# Designing a minibinder against dermatopontin

The target is dermatopontin from Lymnaeoidea: MRILCIAFVTLAITSGTLAGNINAFDQPFAFSCPAKKIISYISSVHDNFYEDRRWEIHCRSEGQTSGCVNSDDYVNNFDNPVFFLCPGSKVLTGIESYHHDHYEDRRFKFQCCDVTERIPSNCYTTANMNEWDGKLTMLVPEGQAIVGVFSHHNDFYEDRLFSFRLCTL

The starting minibinder: QEDDLEEFFEKIIESVLKNNRQFAKEGGKYSLEELREYMTEFIEFYFKEMKDNDDDPDLDEEEMEEILEKALEILEEELEEEEEDQ

Predicted starting complex, target first:
């Protein structure tokens, strides 16, 4: 009985439920949703000693995904804004980023996929989902998807504010 | 304040052009109407954020719209130029 209980706990740990920060401070990360899932949750915590953020990203099934594309290069230069929109009718399914100590900032790449038989509609841009040095929390409402990301950097805080473009699927 | 906003939108234009080029193989031309809607909502968001942080800009809405329209005109021209070069 103990061995069976331990085995079940171990299996749960190895599932997609290991939701935690995907990077250490100052380290790069590359995250993509599993097949047939889209990003449903993003959070990030800033640390003033590292002047960087750790990230947590979750996905959910919202429909079948296909036609995934990734940017070949980062969408922003250091200290410059991120103004990103998924091409066509695609939605956000992945994020890649790295930090540079000189700039105390990050560059981002994004992955976007089609959701079969669904076209984003009734789109809107959120408020900032964090304050300077504050926790970012973007909980994507059921039936919606992220199609765009905006972020700008501030040299005084050595941090970024983030907002998102959301659409109904 | 006006010069800072113009410089900020120039950096956004650079980002959009870079992204458009990166997605070109997938038919990655952005709809100018969608970009206008997004940038318009972004300007409203940006000013609301500045007011919420007690950083009220000296620019009125008319000046903001003028800067936005100038930035969108530049963006449209550059996107058309890149399409012809492909």
């Amino acid at each position: 009985m103990r061995i069976l209980c331990i085995a079940f706990v171990t299996l749960a740990i190895t599932s997609g439920t290991l939701a935690g920060n995907i990077n250490a401070f100052d380290q790069p990360f590359a995250f993509s949703c599993p097949a047939k899932k889209i990003i449903s949750y993003i959070s990030s915590v800033h640390d003033n000693f590292y002047e960087d953020r750790r990230w947590e990203i979750h996905c959910r099934s919202e429909g079948q995904t296909s036609g995934c594309v990734n940017s070949d290069d980062y969408v922003n230069n250091f200290d410059n804004p991120v103004f990103f929109l998924c091409p066509g009718s695609k939605v956000l399914t992945g994020i890649e980023s790295y930090h540079h100590d000189h700039y105390e900032d990050r560059r981002f790449k994004f992955q976007c996929c089609d959701v079969t038989e669904r076209i984003p509609s009734n789109c809107y841009t959120t408020a900032n989902m964090n304050e300077w040095d504050g926790k970012l929390t973007m909980l994507v409402p059921e039936g919606q998807a992220i199609v765009g990301v905006f972020s700008h950097h501030n040299d005084f805080y050595e941090d970024r504010l983030f907002s998102f473009r959301l659409c109904t699927l | 304040q006006e010069d800072d906003l113009e410089e900020f939108f120039e950096k956004i234009i650079e980002s959009v052009l870079k992204n458009n080029r990166q997605f070109a193989k997938e038919g990655g031309k952005y709809s100018l109407e969608e970009l206008r809607e997004y940038m318009t909502e972004f300007i409203e968001f940006y000013f609301k954020e500045m007011k919420d942080n007690d950083d009220d800009p000296d620019l009125d809405e008319e000046e903001m719209e003028e800067i936005l329209e100038k930035a969108l005109e530049i963006l449209e021209e550059e996107l058309e130029e890149e399409e012809e070069d492909q």

All structures and effects on binding described here are computed predictions, not measurements.

## Y46N

Q: The starting design has no reliable pose, so Y46 in its second helix has no known partners. What does Y46N do?

A: The predicted effect is neutral. The binder still finds no definite placement, and the start remains the running best.

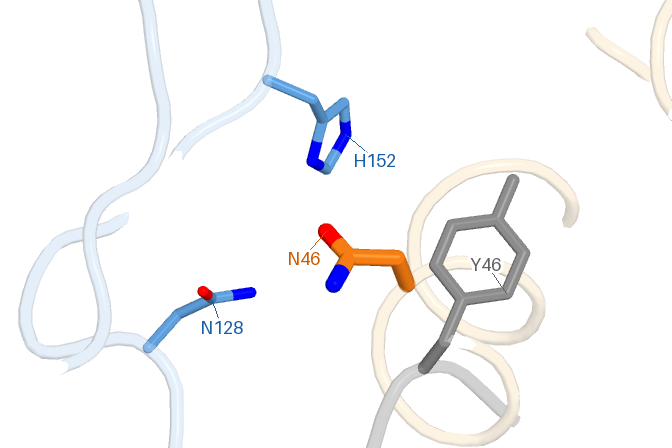
Y46N near target N128 and H152, with the old side chain gray, the new one orange and target residues blue. The close-ups each come from a single predicted structure, whose polar contacts are dashed; the description keeps to bonds found in a majority of the models.

## F8L/Y30K/E49T

Q: Binder F8 in helix 1, loop residue Y30 and E49 in helix 2 also lack assignable contacts. How does F8L/Y30K/E49T fare?

A: This variant has a negative predicted effect and is dropped. With neither design confidently docked, contacts cannot say why.

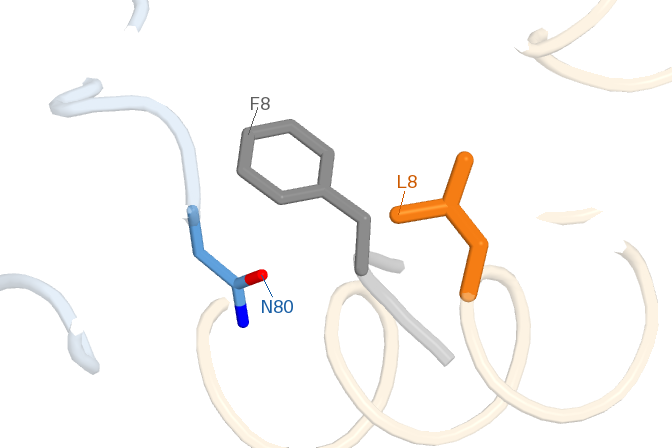
F8L near target N80, with the old binder superimposed on the new pose.

## A71M

Q: Binder A71 lies in helix 3, with no established partner. What follows from A71M?

A: The predicted effect is positive, making this the running best. A pose emerges, yet M71 makes no consistent contact with the target. Any benefit is presumably indirect, perhaps through the binder's own packing.

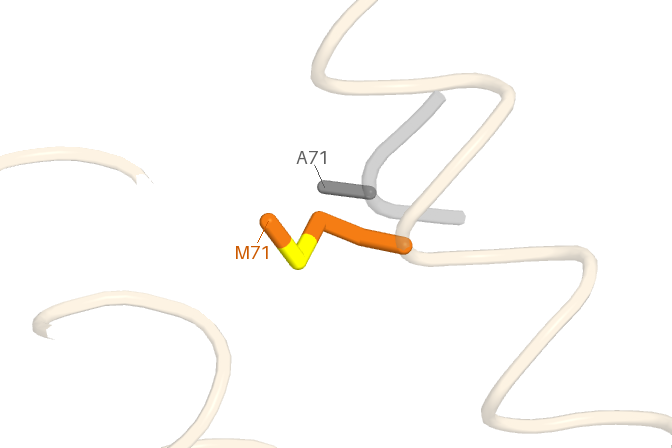
A71M, with no target residue close enough to draw.

## F8W/K11N/K29G

Q: Binder F8 rests on target P81 and H152, K11 hydrogen-bonds to target N80, and K29 grazes target P87 and G88. What about F8W/K11N/K29G?

A: The effect is predicted to be strongly negative, and the pose dissolves. Tryptophan may crowd its site, or asparagine may fall short of N80, but the causes cannot be separated.

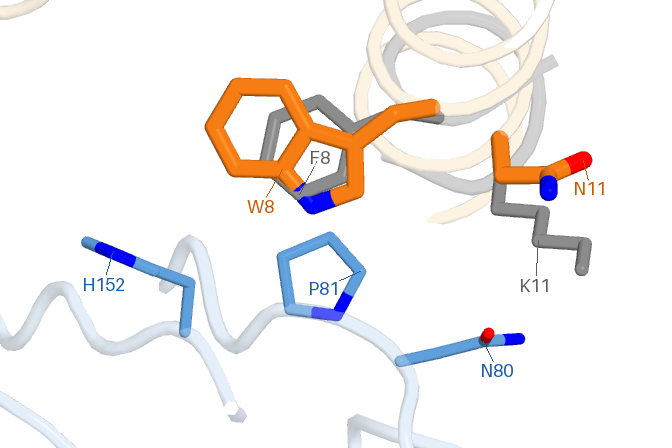
F8W/K11N beside target N80, P81 and H152.

## Q22D/E49L/N53Q

Q: Binder Q22 lies against target D72, E49 hydrogen-bonds to target N128, and N53 brushes target W132. Where does Q22D/E49L/N53Q lead?

A: To an essentially neutral predicted effect, so the running best stands. The pose shifts, with L49 meeting target H152 and Q53 bonding to target N154. D22 bonds to the backbone of target D72 and D73 but brings like charges together, so gains and costs may cancel.

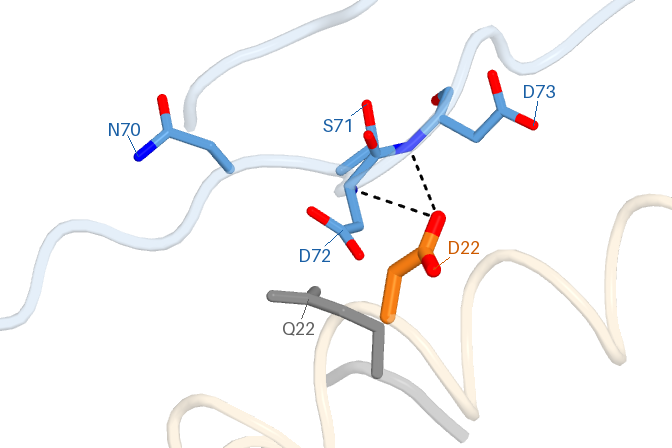
Q22D beside target N70, S71, D72 and D73.

## F8L/I12T/E49A

Q: Binder F8 touches target P81 and H152, I12 touches target P81 and F83, and E49 bonds to target N128. What happens with F8L/I12T/E49A?

A: The prediction is negative, and no dependable pose remains. Smaller side chains at 8 and 12 plausibly weaken a nonpolar patch, though the lost glutamate could matter too.

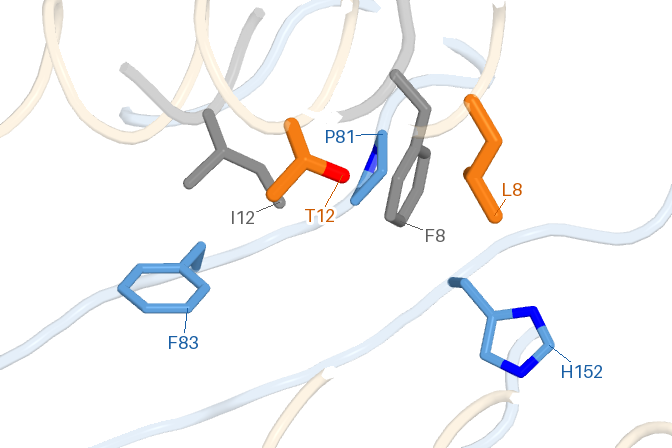
I12T and F8L beside target P81, F83 and H152.

## I12G

Q: What if I12G alone removes the binder side chain covering target P81 and F83?

A: The predicted effect is negative, with docking again uncertain. Glycine offers these rings nothing to lean on and tends to destabilize helices, and either could explain the loss.

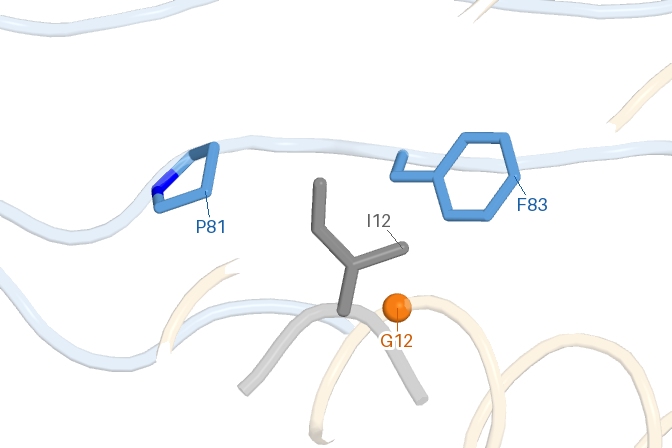
I12G beside target P81 and F83.

## Y30F

Q: Binder Y30 sits on target L85 and P87 and hydrogen-bonds to the L85 backbone. How does Y30F compare?

A: Its predicted effect is negative, and the binder loses its defined placement. Only a hydroxyl is removed, suggesting that its hydrogen bond helps anchor the loop.

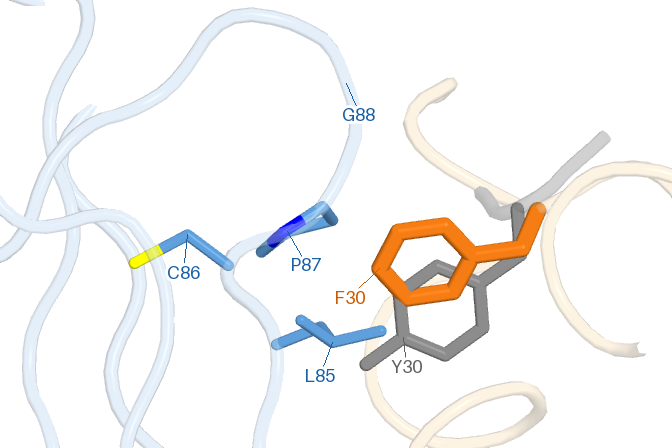
Y30F beside target L85, C86, P87 and G88.

## F8Y/N19L/G28V

Q: Binder F8 contacts target P81 and H152, N19 in helix 1 contacts target V75, and G28 in the loop skims target P87. What comes of F8Y/N19L/G28V?

A: A large positive predicted effect, and all three changes enter the running best. L19 spans target S71, V75 and F84, V28 meets target P87 and K90, and Y8 keeps P81. Fuller coverage of nonpolar surface probably helps, though no single change can claim the credit.

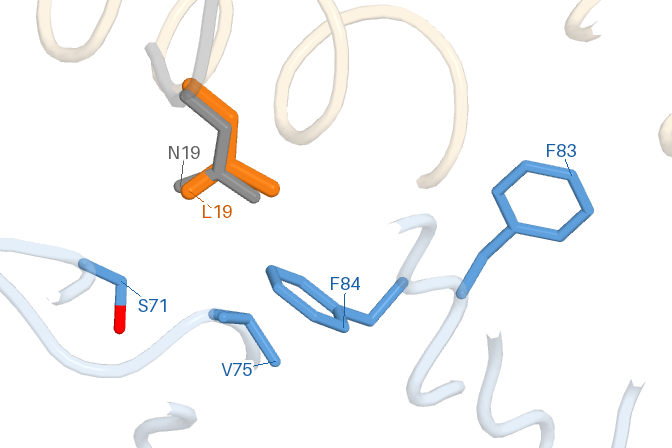
N19L beside target S71, V75, F83 and F84.

## F45V

Q: In helix 2, binder F45 presses against target A127 and N128. What does the smaller side chain of F45V bring?

A: The predicted effect is positive, and V45 is kept. It only grazes target T125, T126, N128 and S163, but binder Y38 gains contacts with target G148 and F150, and binder E41 settles against T125. Removing the ring may let the helix seat better.

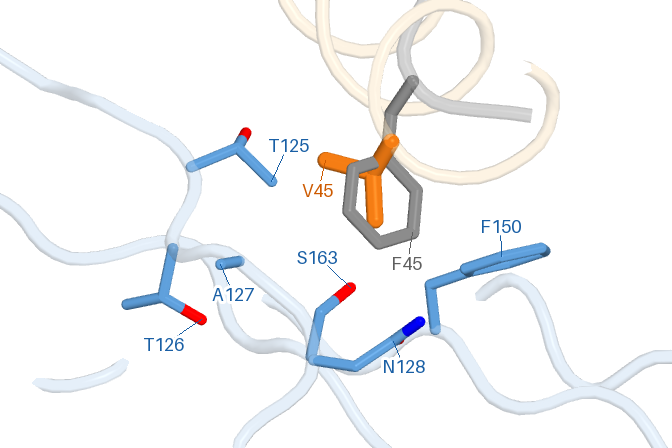
F45V beside target T125, T126, A127, N128, F150 and S163.

## K11A/M39L/Y46F

Q: Binder K11 bonds to target N80, M39 rests on target F83, and Y46 lies on target F150 and H152. How does K11A/M39L/Y46F turn out?

A: Negative, by prediction, so it is discarded. L39 retains F83, but A11 touches N80 and P81 without the hydrogen bond, and F46 scarcely reaches H152. Either loss could be responsible.

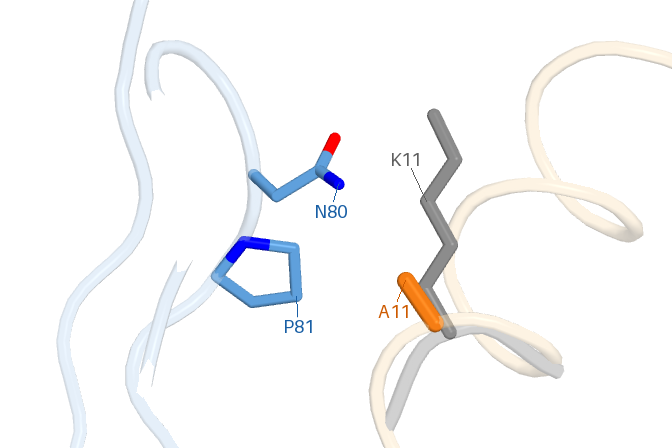
K11A beside target N80 and P81.

## I12L

Q: Binder I12 still contacts target P81 and F83. What does swapping in its isomer, I12L, do?

A: The predicted effect is negative. L12 touches the same partners, but helix 1 trades contacts: binder E14 replaces K11 in bonding to target N80, and binder S15 and L19 lose target V75. Since glycine also fares worse here, isoleucine's particular size and shape seem to matter.

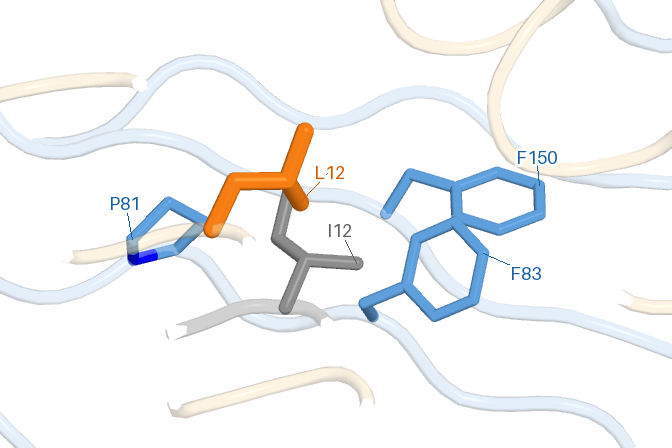
I12L beside target P81, F83 and F150.

## M39F/Y46L

Q: With binder M39 on target F83 and Y46 on target F150 and H152, what does M39F/Y46L produce?

A: A negative predicted effect. F39 keeps F83, while L46 loses F150 and only brushes H152. As with phenylalanine, shorter reach at 46 may be the cost, but position 39 changes in both variants.

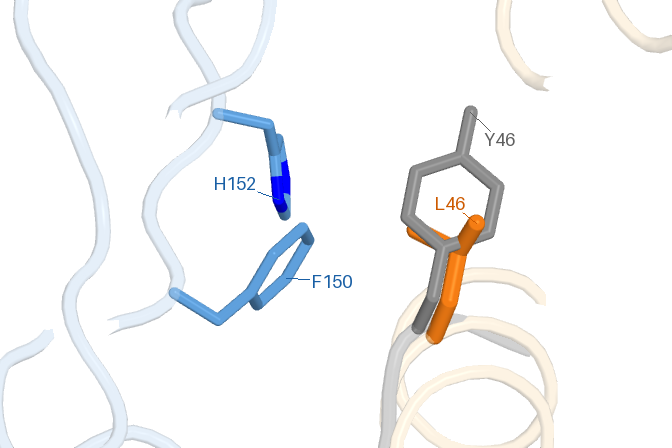
Y46L beside target F150 and H152.

## Y38F/F42G

Q: Binder Y38 contacts target F83, L85, T125, G148 and R165 and bonds to the backbone of target V149 and F150. Binder F42 lies on F83 and F150. What is the verdict on Y38F/F42G?

A: The pair has a positive predicted effect and joins the running best. F38 exchanges the hydrogen bonds for packing against V149 and F150. G42 hardly touches the target, while binder I12 now reaches F150. Less bulk may allow a closer fit, though neither change is tested alone.

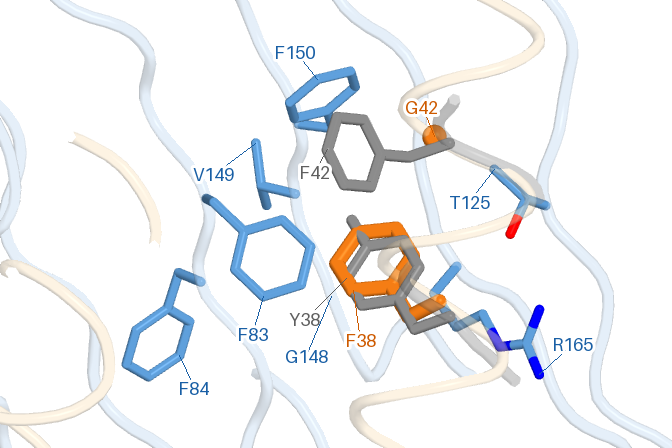
Y38F/F42G beside target F83, F84, T125, G148, V149, F150 and R165.

## L19M/F38G/E41D

Q: Binder L19 covers target S71, V75 and F84, F38 nestles between target F83 and F150, and E41 bonds to target T125 and pairs with target R165. What does L19M/F38G/E41D do?

A: The predicted effect is sharply negative, and the variant is dropped. M19 keeps only F84, G38 retains just faint contacts, and binder Y8 and I12 lose F150. D41 preserves the salt bridge, so the emptied site at 38 and thinner packing at 19 are the likelier causes.

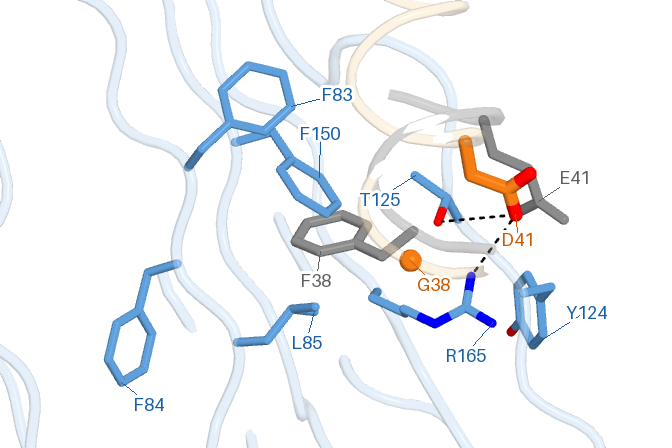
F38G/E41D beside target F83, F84, L85, Y124, T125, F150 and R165.

## F23Q/V45I

Q: Binder F23 in helix 1 lies on target V69, F84 and P87, and V45 touches target A127. What about F23Q/V45I?

A: A large negative effect is predicted, with no trustworthy pose left. Polar glutamine probably suits that nonpolar patch poorly, and extra bulk at 45 may contribute.

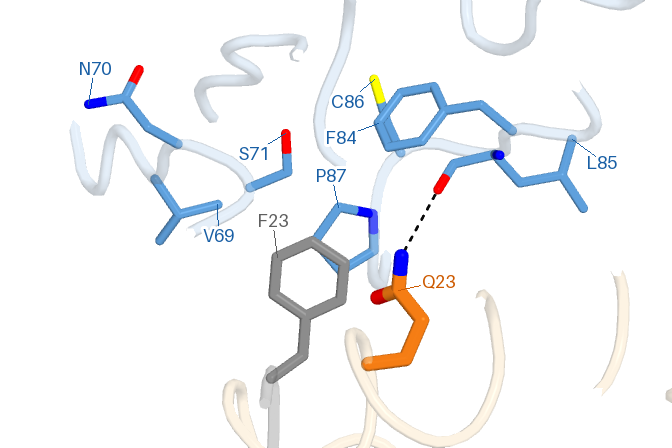
F23Q beside target V69, N70, S71, F84, L85, C86 and P87.

## E41D/Y46R/D52K

Q: Binder E41 engages target T125 and R165, Y46 contacts target F150 and H152, and D52 has no regular partner. How does E41D/Y46R/D52K fare?

A: The predicted effect is positive, and the variant becomes the running best. D41 still holds T125 and R165. R46 keeps tyrosine's packing and adds a hydrogen bond to H152, while K52 forms a salt bridge with target E131. These added polar links may explain the gain, but none is tested separately.

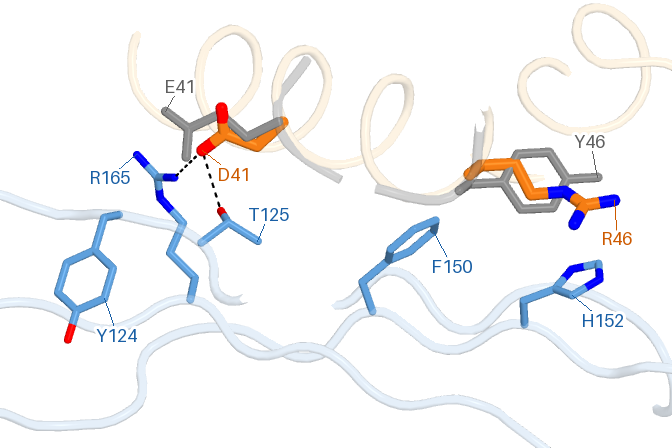
E41D/Y46R beside target Y124, T125, F150, H152 and R165.

## What the predictions favor

That variant is the best overall, with a confident modelled interface and a strongly positive predicted effect relative to the start. It carries F8Y/N19L/G28V/Y38F/E41D/F42G/F45V/Y46R/D52K/A71M.

The final sequence: QEDDLEEYFEKIIESVLKLNRQFAKEGVKYSLEELREFMTDGIEVRFKEMKKNDDDPDLDEEEMEEILEKMLEILEEELEEEEEDQ

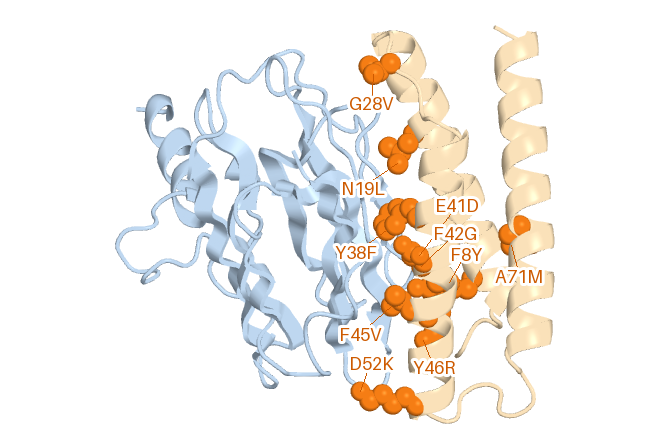
The final complex, with the target pale blue, the binder pale orange and side chains that differ from the start as orange spheres.

The predictions favor nonpolar coverage of the target's strand residues F83, F84, L85 and F150 and of the nearby V69, V75, P81 and P87. The binder supplies it with rings at 8, 23 and 38, isoleucine at 12, leucine at 19 and valine at 28. Small residues at binder positions 42 and 45 appear to let helix 2 fit.

Around that core, the favored design has matched polar partners: binder Y30 for the target's L85 backbone, K11 for target N80, an acid at 41 for target T125 and R165, R46 for target H152, and K52 for target E131. Several of these preferences rest on combined changes and remain tentative.

The clearest things to avoid are glycine or leucine at binder position 12, losing the hydroxyl at 30 and returning to phenylalanine at 45. Removing the ring at 23 or 38 also looks costly, as each such change belongs to a variant with a large negative predicted effect.